The nanobody in this design run covered a patch made mostly of the target's N-terminal helix, along with the edge of a strand near its C-terminus. That surface mixes hydrophobic side chains with polar and charged ones. The target was a polymerase beta nucleotidyltransferase domain-containing protein from the Microgenomates group.

Target sequence: MTTIVQNIIPVLEKYGVKKASLFGSYARGTQDQQSDVDILIDPPAGMGIKIVHLQRDLEATLQKKVDVVSYNGISRYMKNNIMSNQVSIL

Starting nanobody: QVQLQESGGGLVMTGGSLRLSCAVSGRTSSSFVAAWFRQAPGKEREFVSGMQWSNGNAYSADSVKDRFTISRDKTKNTVYLQMNSLKPEDTAVYYCAAYNINYDSSRGIVQVRKYWGQGTQVTVSS

Predicted starting complex, target first:
């Protein structure tokens, strides 16, 4: 858990992300070796396509599948689930 | 508690170099990240470079990645920022930051605490 977070933080900061959380299995503590790393971000202004680059860099750093979700891009239904089961990391 | 004290700032000519130091004291976890930020007048504080303490893996903002290098000395508990080929745009107050990352296995949660130094002024003149 802490190794994952210490790897994530510098990459998020490089892309100007100031607020981020884990959600999904890593937030619930139910992750296994095959679990995706699910990260919610508040994207900086002008991020646009750079979110794809961020996800790629995170996958390379973690050697795991990473799903990066923007707070602005989640559906109303998914927002309720994510907001109730997230762990702030940034 | 983690305490951070920056030093090494000053006035330098365009094209010059400076090395900033950040003395780290207090209780740190094994999951520790060090970073440098800067804030120019009228601008928001921005990330410069960051590093995992244990292995030295580093990440830098694109604007400085070929000119600035973050490093550390574990025996002195000190983080450095080597700044080369300085430009007037690099003028700012530079802040050391630290992320102490703890896992509470009894509760199954991660706790991240962020600490800031007081800042050191870097001024690059033309």
């Amino acid at each position: 858990m802490t190794t994952i977070v210490q790897n994530i933080i510098p990459v998020l900061e490089k892309y100007g992300v100031k607020k981020a959380s884990l959600f999904g299995s890593y937030a619930r503590g139910t992750q296994d070796q095959q679990s995706d790393v699910d990260i919610l971000i508040d994207p900086p202004a002008g991020m646009g396509i750079k979110i794809v680059h961020l996800q790629r860099d995170l996958e390379a750093t973690l050697q795991k599948k990473v799903d990066v979700v923007s707070y602005n891009g989640i559906s109303r239904y998914m927002k309720n689930n994510i907001m109730s089961n997230q762990v702030s990391i940034l | 508690q983690v305490q951070l004290q920056e030093s090494g700032g000053g006035l330098v000519m365009t094209g010059g170099s400076l090395r900033l130091s950040c003395a780290v004291s207090g209780r740190t976890s094994s999951s520790f990240v060090a970073a440098w930020f800067r804030q120019a007048p009228g601008k928001e504080r921005e990330f410069v470079s960051g590093m995992q303490w244990s292995n030295g893996n580093a990440y830098s903002a694109d604007s400085v990645k070929d000119r600035f290098t973050i490093s550390r000395d574990k025996t002195k508990n000190t983080v450095y920022l080597q700044m080369n080929s300085l430009k007037p745009e690099d003028t700012a107050v530079y802040y050391c930051a630290a992320y102490n990352i703890n896992y509470d296995s009894s509760r199954g949660i991660v706790q991240v605490r962020k600490y800031w130094g007081q800042g050191t002024q870097v001024t690059v003149s033309s």

Nothing here was made or tested in a lab; all structures and binding effects are predictions. Residues are numbered sequentially along each chain, without an antibody numbering scheme. Each variant was built on the current lead, the best design up to that point, and compared with it.

## Y99A

The binder's Y99, in CDR3, lay against the target's I9 and E13 and made a hydrogen bond to E13. The Y99A variant was predicted to be a weaker binder, so the starting design remained the lead.

The variant could not be placed reliably on the target. Alanine has neither the ring nor the hydroxyl of tyrosine, and losing both together probably cost the loop an anchor.

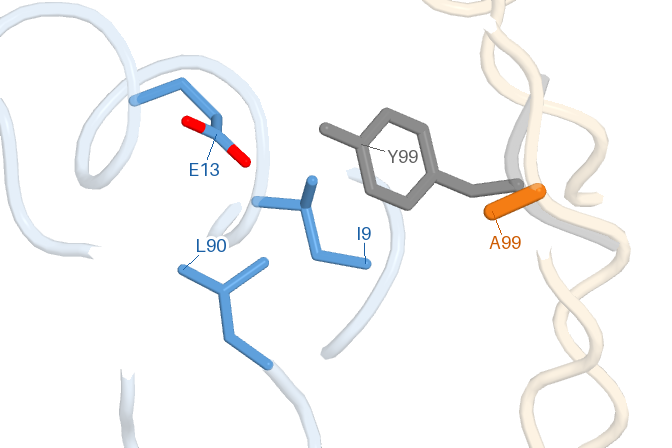
Y99A laid onto the earlier design's pose near the target's I9, E13 and L90, with the old side chain gray, the new one orange and target residues blue. Each close-up shows one of several predicted models, with close polar atoms joined by dashes; the text goes by what most predictions agree on, which may be fewer bonds.

## I101F

Further along CDR3, I101 nestled among the target's T2, V5, Q6 and I9, spanning two turns of the helix. Grafting I101F onto the current lead loosened its predicted grip, and isoleucine stayed.

No dependable structure of the complex emerged. Both side chains are hydrophobic, so shape is the likelier explanation: a broad, flat ring may not fit where a compact, branched group did.

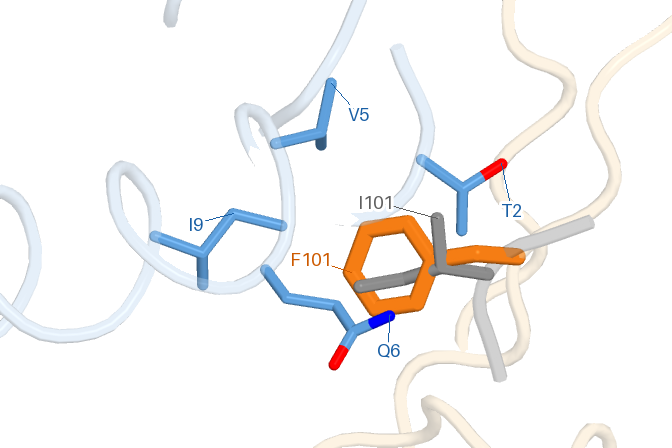
I101F with the target's T2, V5, Q6 and I9.

## Y103M

Y103 in CDR3 touched only the target's first residue, M1. The Y103M swap probably left the binder holding on about as tightly as before, and it was not adopted.

Methionine kept the contact with M1 and also reached T2. This edge of the interface seemed to accept a flexible hydrophobic chain as readily as an aromatic ring.

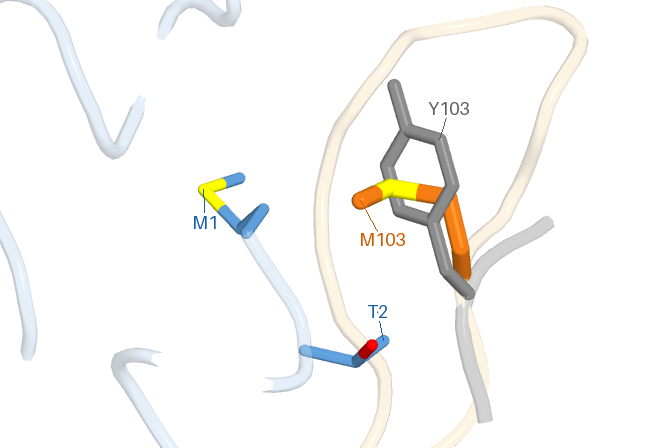
Y103M beside the target's M1 and T2.

## Y59F

In CDR2, Y59 rested on the target's P10 and V11. The predicted verdict on Y59F was a roughly equivalent binder, leaving the lead unchanged.

Phenylalanine covered the same two residues and brushed T61. Since the swap removed only the hydroxyl, the useful part of this side chain was probably its nonpolar surface.

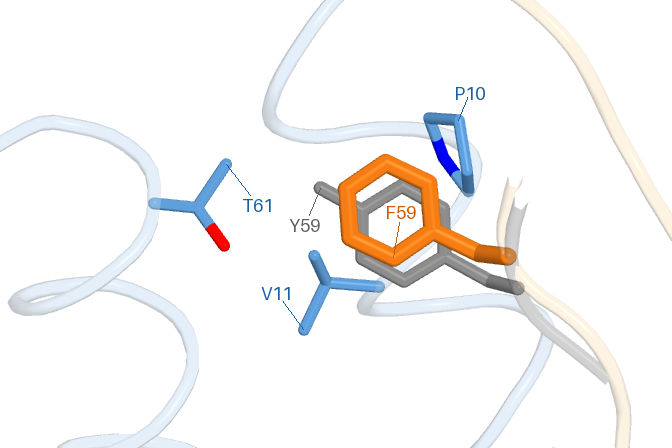
Y59F with the target's P10, V11 and T61.

## Y99E

Y99E put an acid in place of the tyrosine that contacted the target's I9 and hydrogen-bonded to E13. This weakened the lead's modelled hold on the target, and the swap was dropped.

The binding pose became uncertain. Glutamate would bring a negative charge close to the negative E13, but alanine had also fared poorly, so losing tyrosine may have been explanation enough.

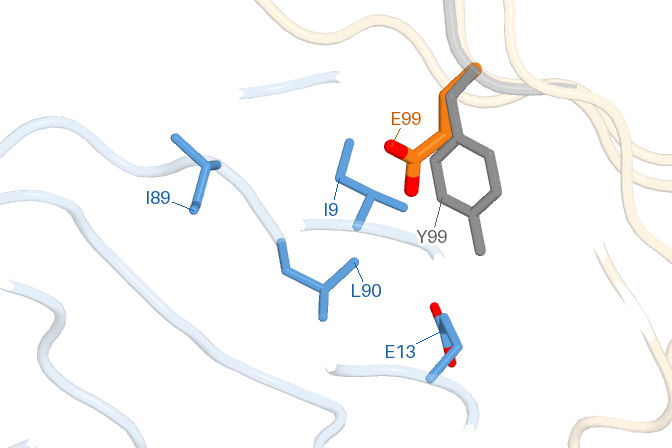
Y99E laid onto the earlier design's pose, with the target's I9, E13, I89 and L90.

## V112S

The binder's V112, in CDR3, met I89 on the target's strand. With V112S, binding was expected to be less tight, so valine was retained.

This variant had no trustworthy pose either. Serine is smaller and polar, and it plausibly made a poor partner for an isoleucine that offers no side-chain hydrogen bonds.

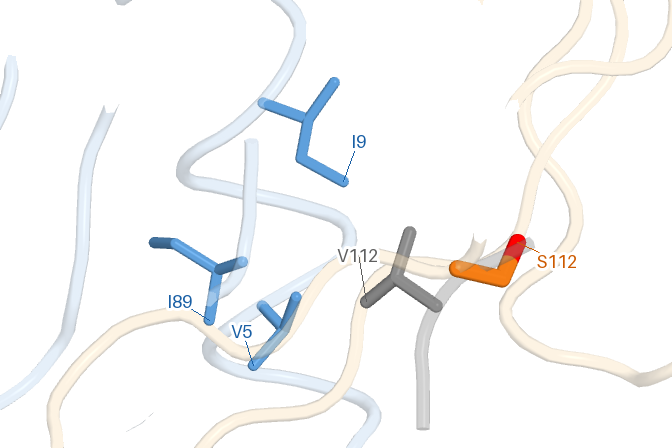
V112S laid onto the earlier design's pose, with the target's V5, I9 and I89.

## V110L

V110 in CDR3 sat against the target's M1 and V5. V110L came out as an improved binder in the prediction and became the current lead.

Leucine kept V5, gave up M1 and reached V87 and I89 on the strand. Its extra length probably let it bridge hydrophobic residues from both the helix and the strand.

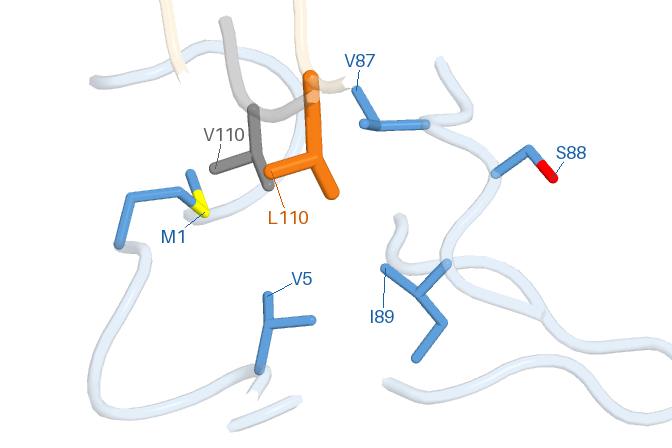
V110L among the target's M1, V5, V87, S88 and I89.

## Y99V

On the lead carrying L110, Y99V replaced the tyrosine facing the target's I9 and E13 with a small, branched residue. The predicted grip loosened sharply, and Y99 stayed.

Where this variant would sit was unclear. Valine is hydrophobic, but it lacks tyrosine's reach and cannot hydrogen-bond to E13 through its side chain. Nonpolar character alone was apparently insufficient.

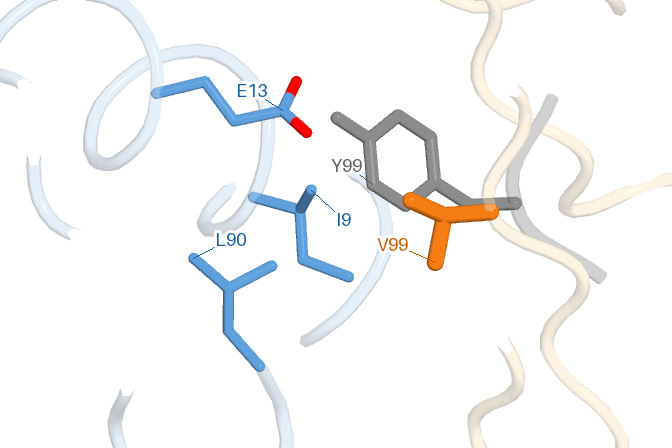
Y99V near the target's I9, E13 and L90.

## F32P

F32 in CDR1 only grazed the target's Q6. F32P probably left the nanobody binding more tightly, and it joined V110L in the current lead.

Proline made firmer contact with Q6, while the binder's neighboring S31 lost its contact with T2 and its hydrogen bonds to T2 and Q6. Those changes alone do not explain the gain. Proline restricts the backbone, so it may have favored a loop shape that suited the helix.

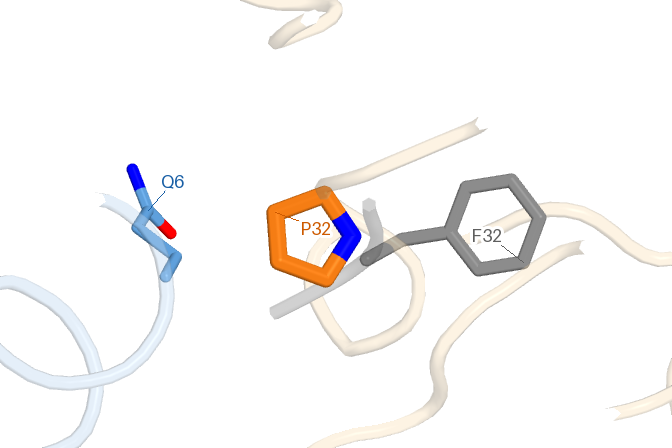
F32P next to the target's Q6.

## Q52I

In the current lead, Q52 of CDR2 touched the target's N7 and formed a hydrogen bond with it. The computed verdict on Q52I was a stronger binder, and this swap was carried forward too.

Isoleucine gave up the hydrogen bond but lay across Q6, N7 and P10. Covering more of the helix, including the nonpolar proline ring, was probably worth more than a polar bond that water could also supply.

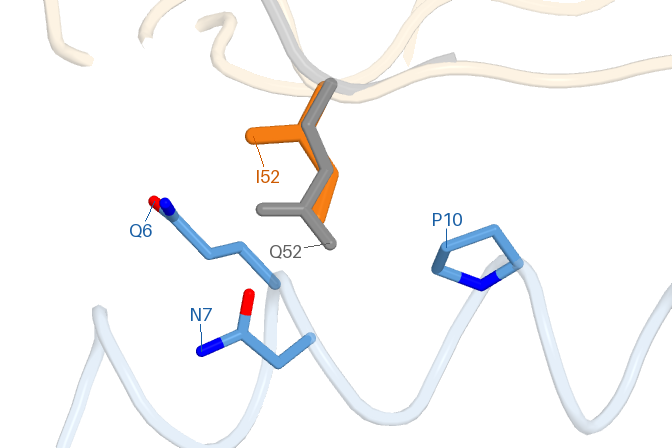
Q52I with the target's Q6, N7 and P10.

## I52R

I52R exchanged that isoleucine, with its contacts to the target's Q6, N7 and P10, for a long, positively charged side chain. The lead's modelled grip slackened, so I52 was kept.

Arginine restored a hydrogen bond to N7 but lost Q6 and P10. Elsewhere, the binder's Y59 gained a hydrogen bond to the target's T61. Both glutamine and arginine bonded to N7 and both trailed isoleucine, which suggests that nonpolar coverage mattered more here.

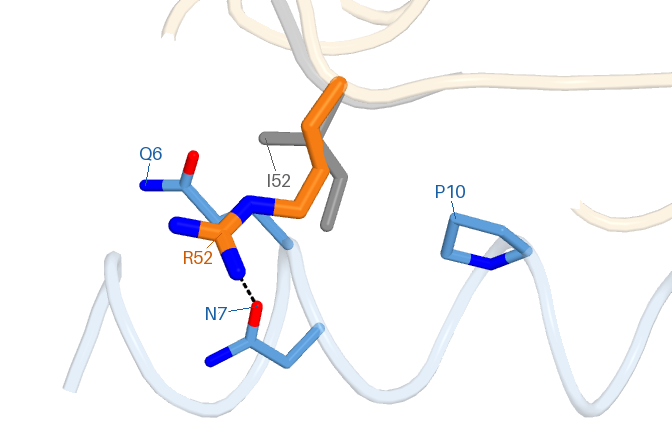
I52R with the target's Q6, N7 and P10.

## L110W

By this stage, the binder's L110 was in contact with the target's V5 and V87. L110W was expected to bind far less tightly, and leucine stayed.

Tryptophan touched M1, T2 and V87 but no longer V5. The binder's I101 also lost T2, and Y103 lost M1. The large ring system seemed to displace its neighbors from their contacts. Taken with valine and leucine, this pointed to a site that preferred a medium-sized side chain.

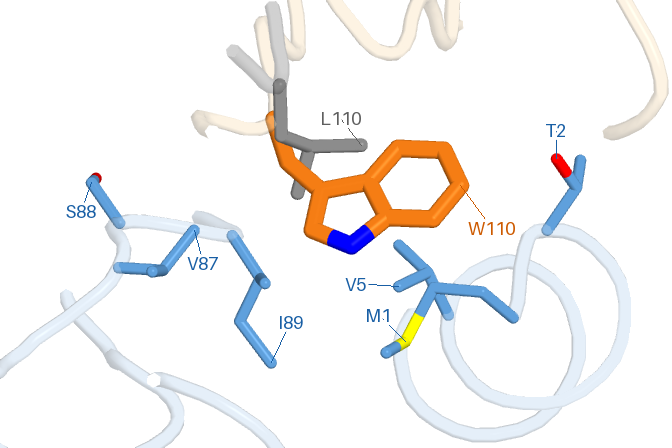
L110W among the target's M1, T2, V5, V87, S88 and I89.

## R107N

R107 in CDR3 had no lasting contact with the target. R107N was computed to be about as good a binder, and the lead stood.

Asparagine did not engage the target either. The position probably lay too far from the interface for its length or charge to matter much.

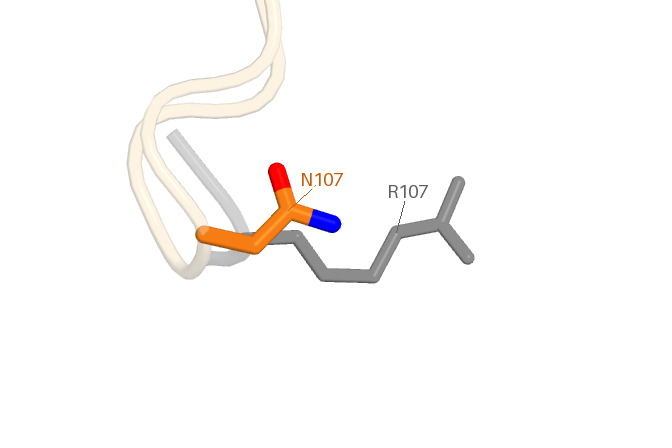
R107N, with no target residue close enough to be drawn.

## S54T

S54 in CDR2 made only glancing contact with the target's Q6. Adding S54T to the current lead left its predicted grip essentially unchanged, and serine remained.

Threonine skimmed Q6 in the same way. Its extra methyl group apparently found little to cover.

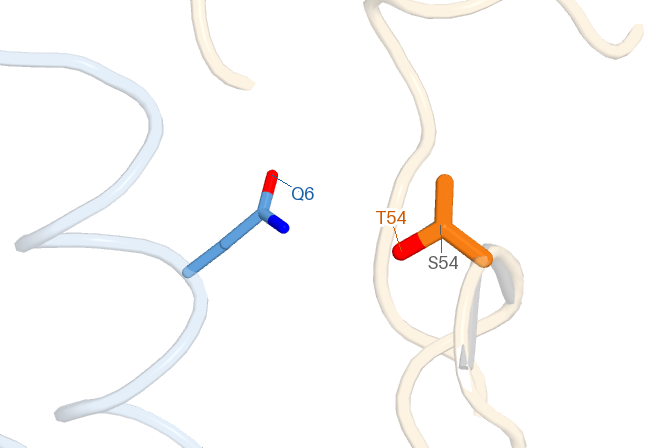
S54T near the target's Q6.

## K114R

K114, late in CDR3, formed a salt bridge with the target's E13. K114R probably left binding about as tight, and it was not taken up.

Arginine made the same salt bridge. Either positive side chain seemed able to serve, although this swap did not test how much the bridge itself contributed.

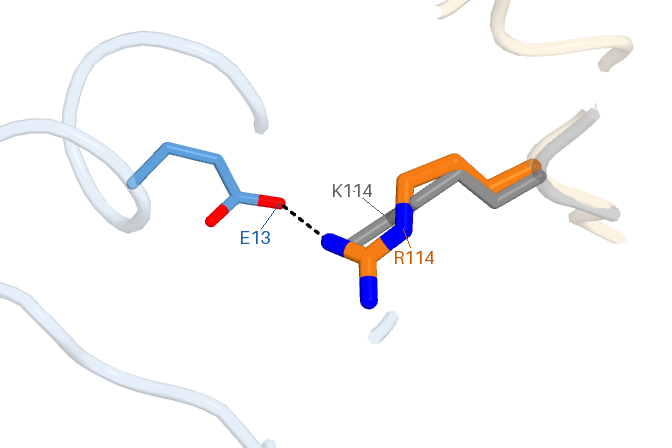
K114R with the target's E13.

## Y59I

Y59I removed the aromatic ring that lay over the target's P10 and V11. The prediction was a comparable binder, so the lead kept its tyrosine.

Isoleucine held both contacts and added K14. The binder's D62 gained a salt bridge to K14, while I52 lost touch with P10, and these changes may have offset each other. Like phenylalanine, isoleucine appeared to supply enough hydrophobic surface.

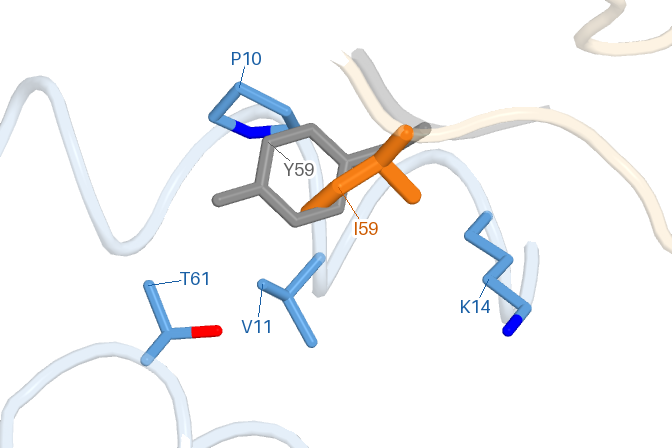
Y59I with the target's P10, V11, K14 and T61.

## Y99L

Y99L offered a sizeable aliphatic side chain in place of the tyrosine that met the target's I9 and E13. The modelled grip became much weaker, and the swap was discarded.

Leucine still touched I9 but lost both the contact and the hydrogen bond with E13. The binder's I52 also lost P10, and I101 lost I9. Tyrosine probably helped seat the wider interface by spanning a hydrophobic residue and an acid at once. None of its four replacements kept the ring or the hydroxyl, so their separate contributions remained unknown.

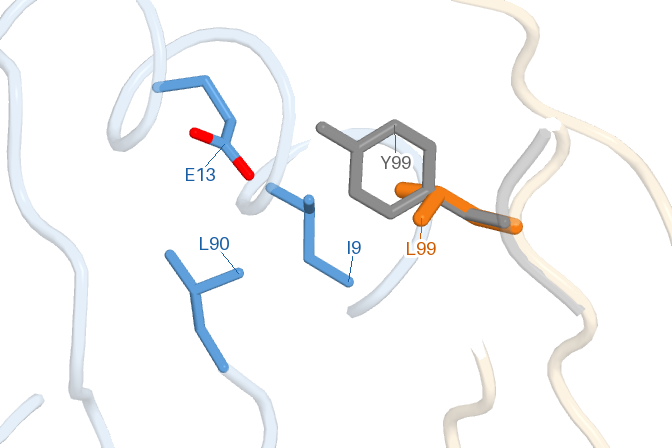
Y99L near the target's I9, E13 and L90.

## What this target wants

The best design was F32P/Q52I/V110L, which had a confidently modelled interface and was predicted to bind far better than the starting nanobody.

Final nanobody: QVQLQESGGGLVMTGGSLRLSCAVSGRTSSSPVAAWFRQAPGKEREFVSGMIWSNGNAYSADSVKDRFTISRDKTKNTVYLQMNSLKPEDTAVYYCAAYNINYDSSRGILQVRKYWGQGTQVTVSS

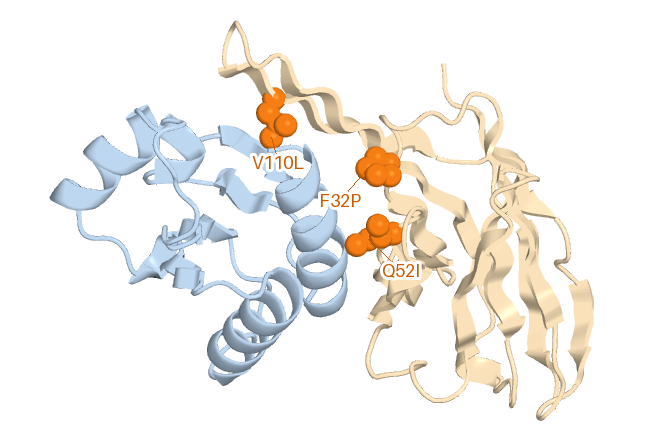
The whole final complex, with the target pale blue, the binder pale orange and the side chains that differ from the start as orange spheres.

The predictions favored a CDR3 core built around tyrosine at binder position 99, facing the target's I9 and E13. Around it, they favored aliphatic side chains of modest size: I101 along the helix, L110 between the target's V5 and V87, and V112 against I9 and I89. Outside CDR3, they preferred isoleucine at 52 to cover the target's Q6, N7 and P10, and proline at 32 beside Q6.

The edges were more forgiving. Binder position 59 accepted tyrosine, phenylalanine or isoleucine, 103 took tyrosine or methionine, and 114 paired with the target's E13 as either lysine or arginine. The swaps at 54 and 107 made little predicted difference. The binder's V33, F37 and F47 also lined the helix, and its E44 formed a salt bridge with the target's K18, but none of these was varied.

The predictions argued against replacing Y99 with aliphatic or acidic residues, putting bulky rings at 101 or 110, shrinking 112 to a polar serine, or trading hydrophobic coverage at 52 for a hydrogen bond.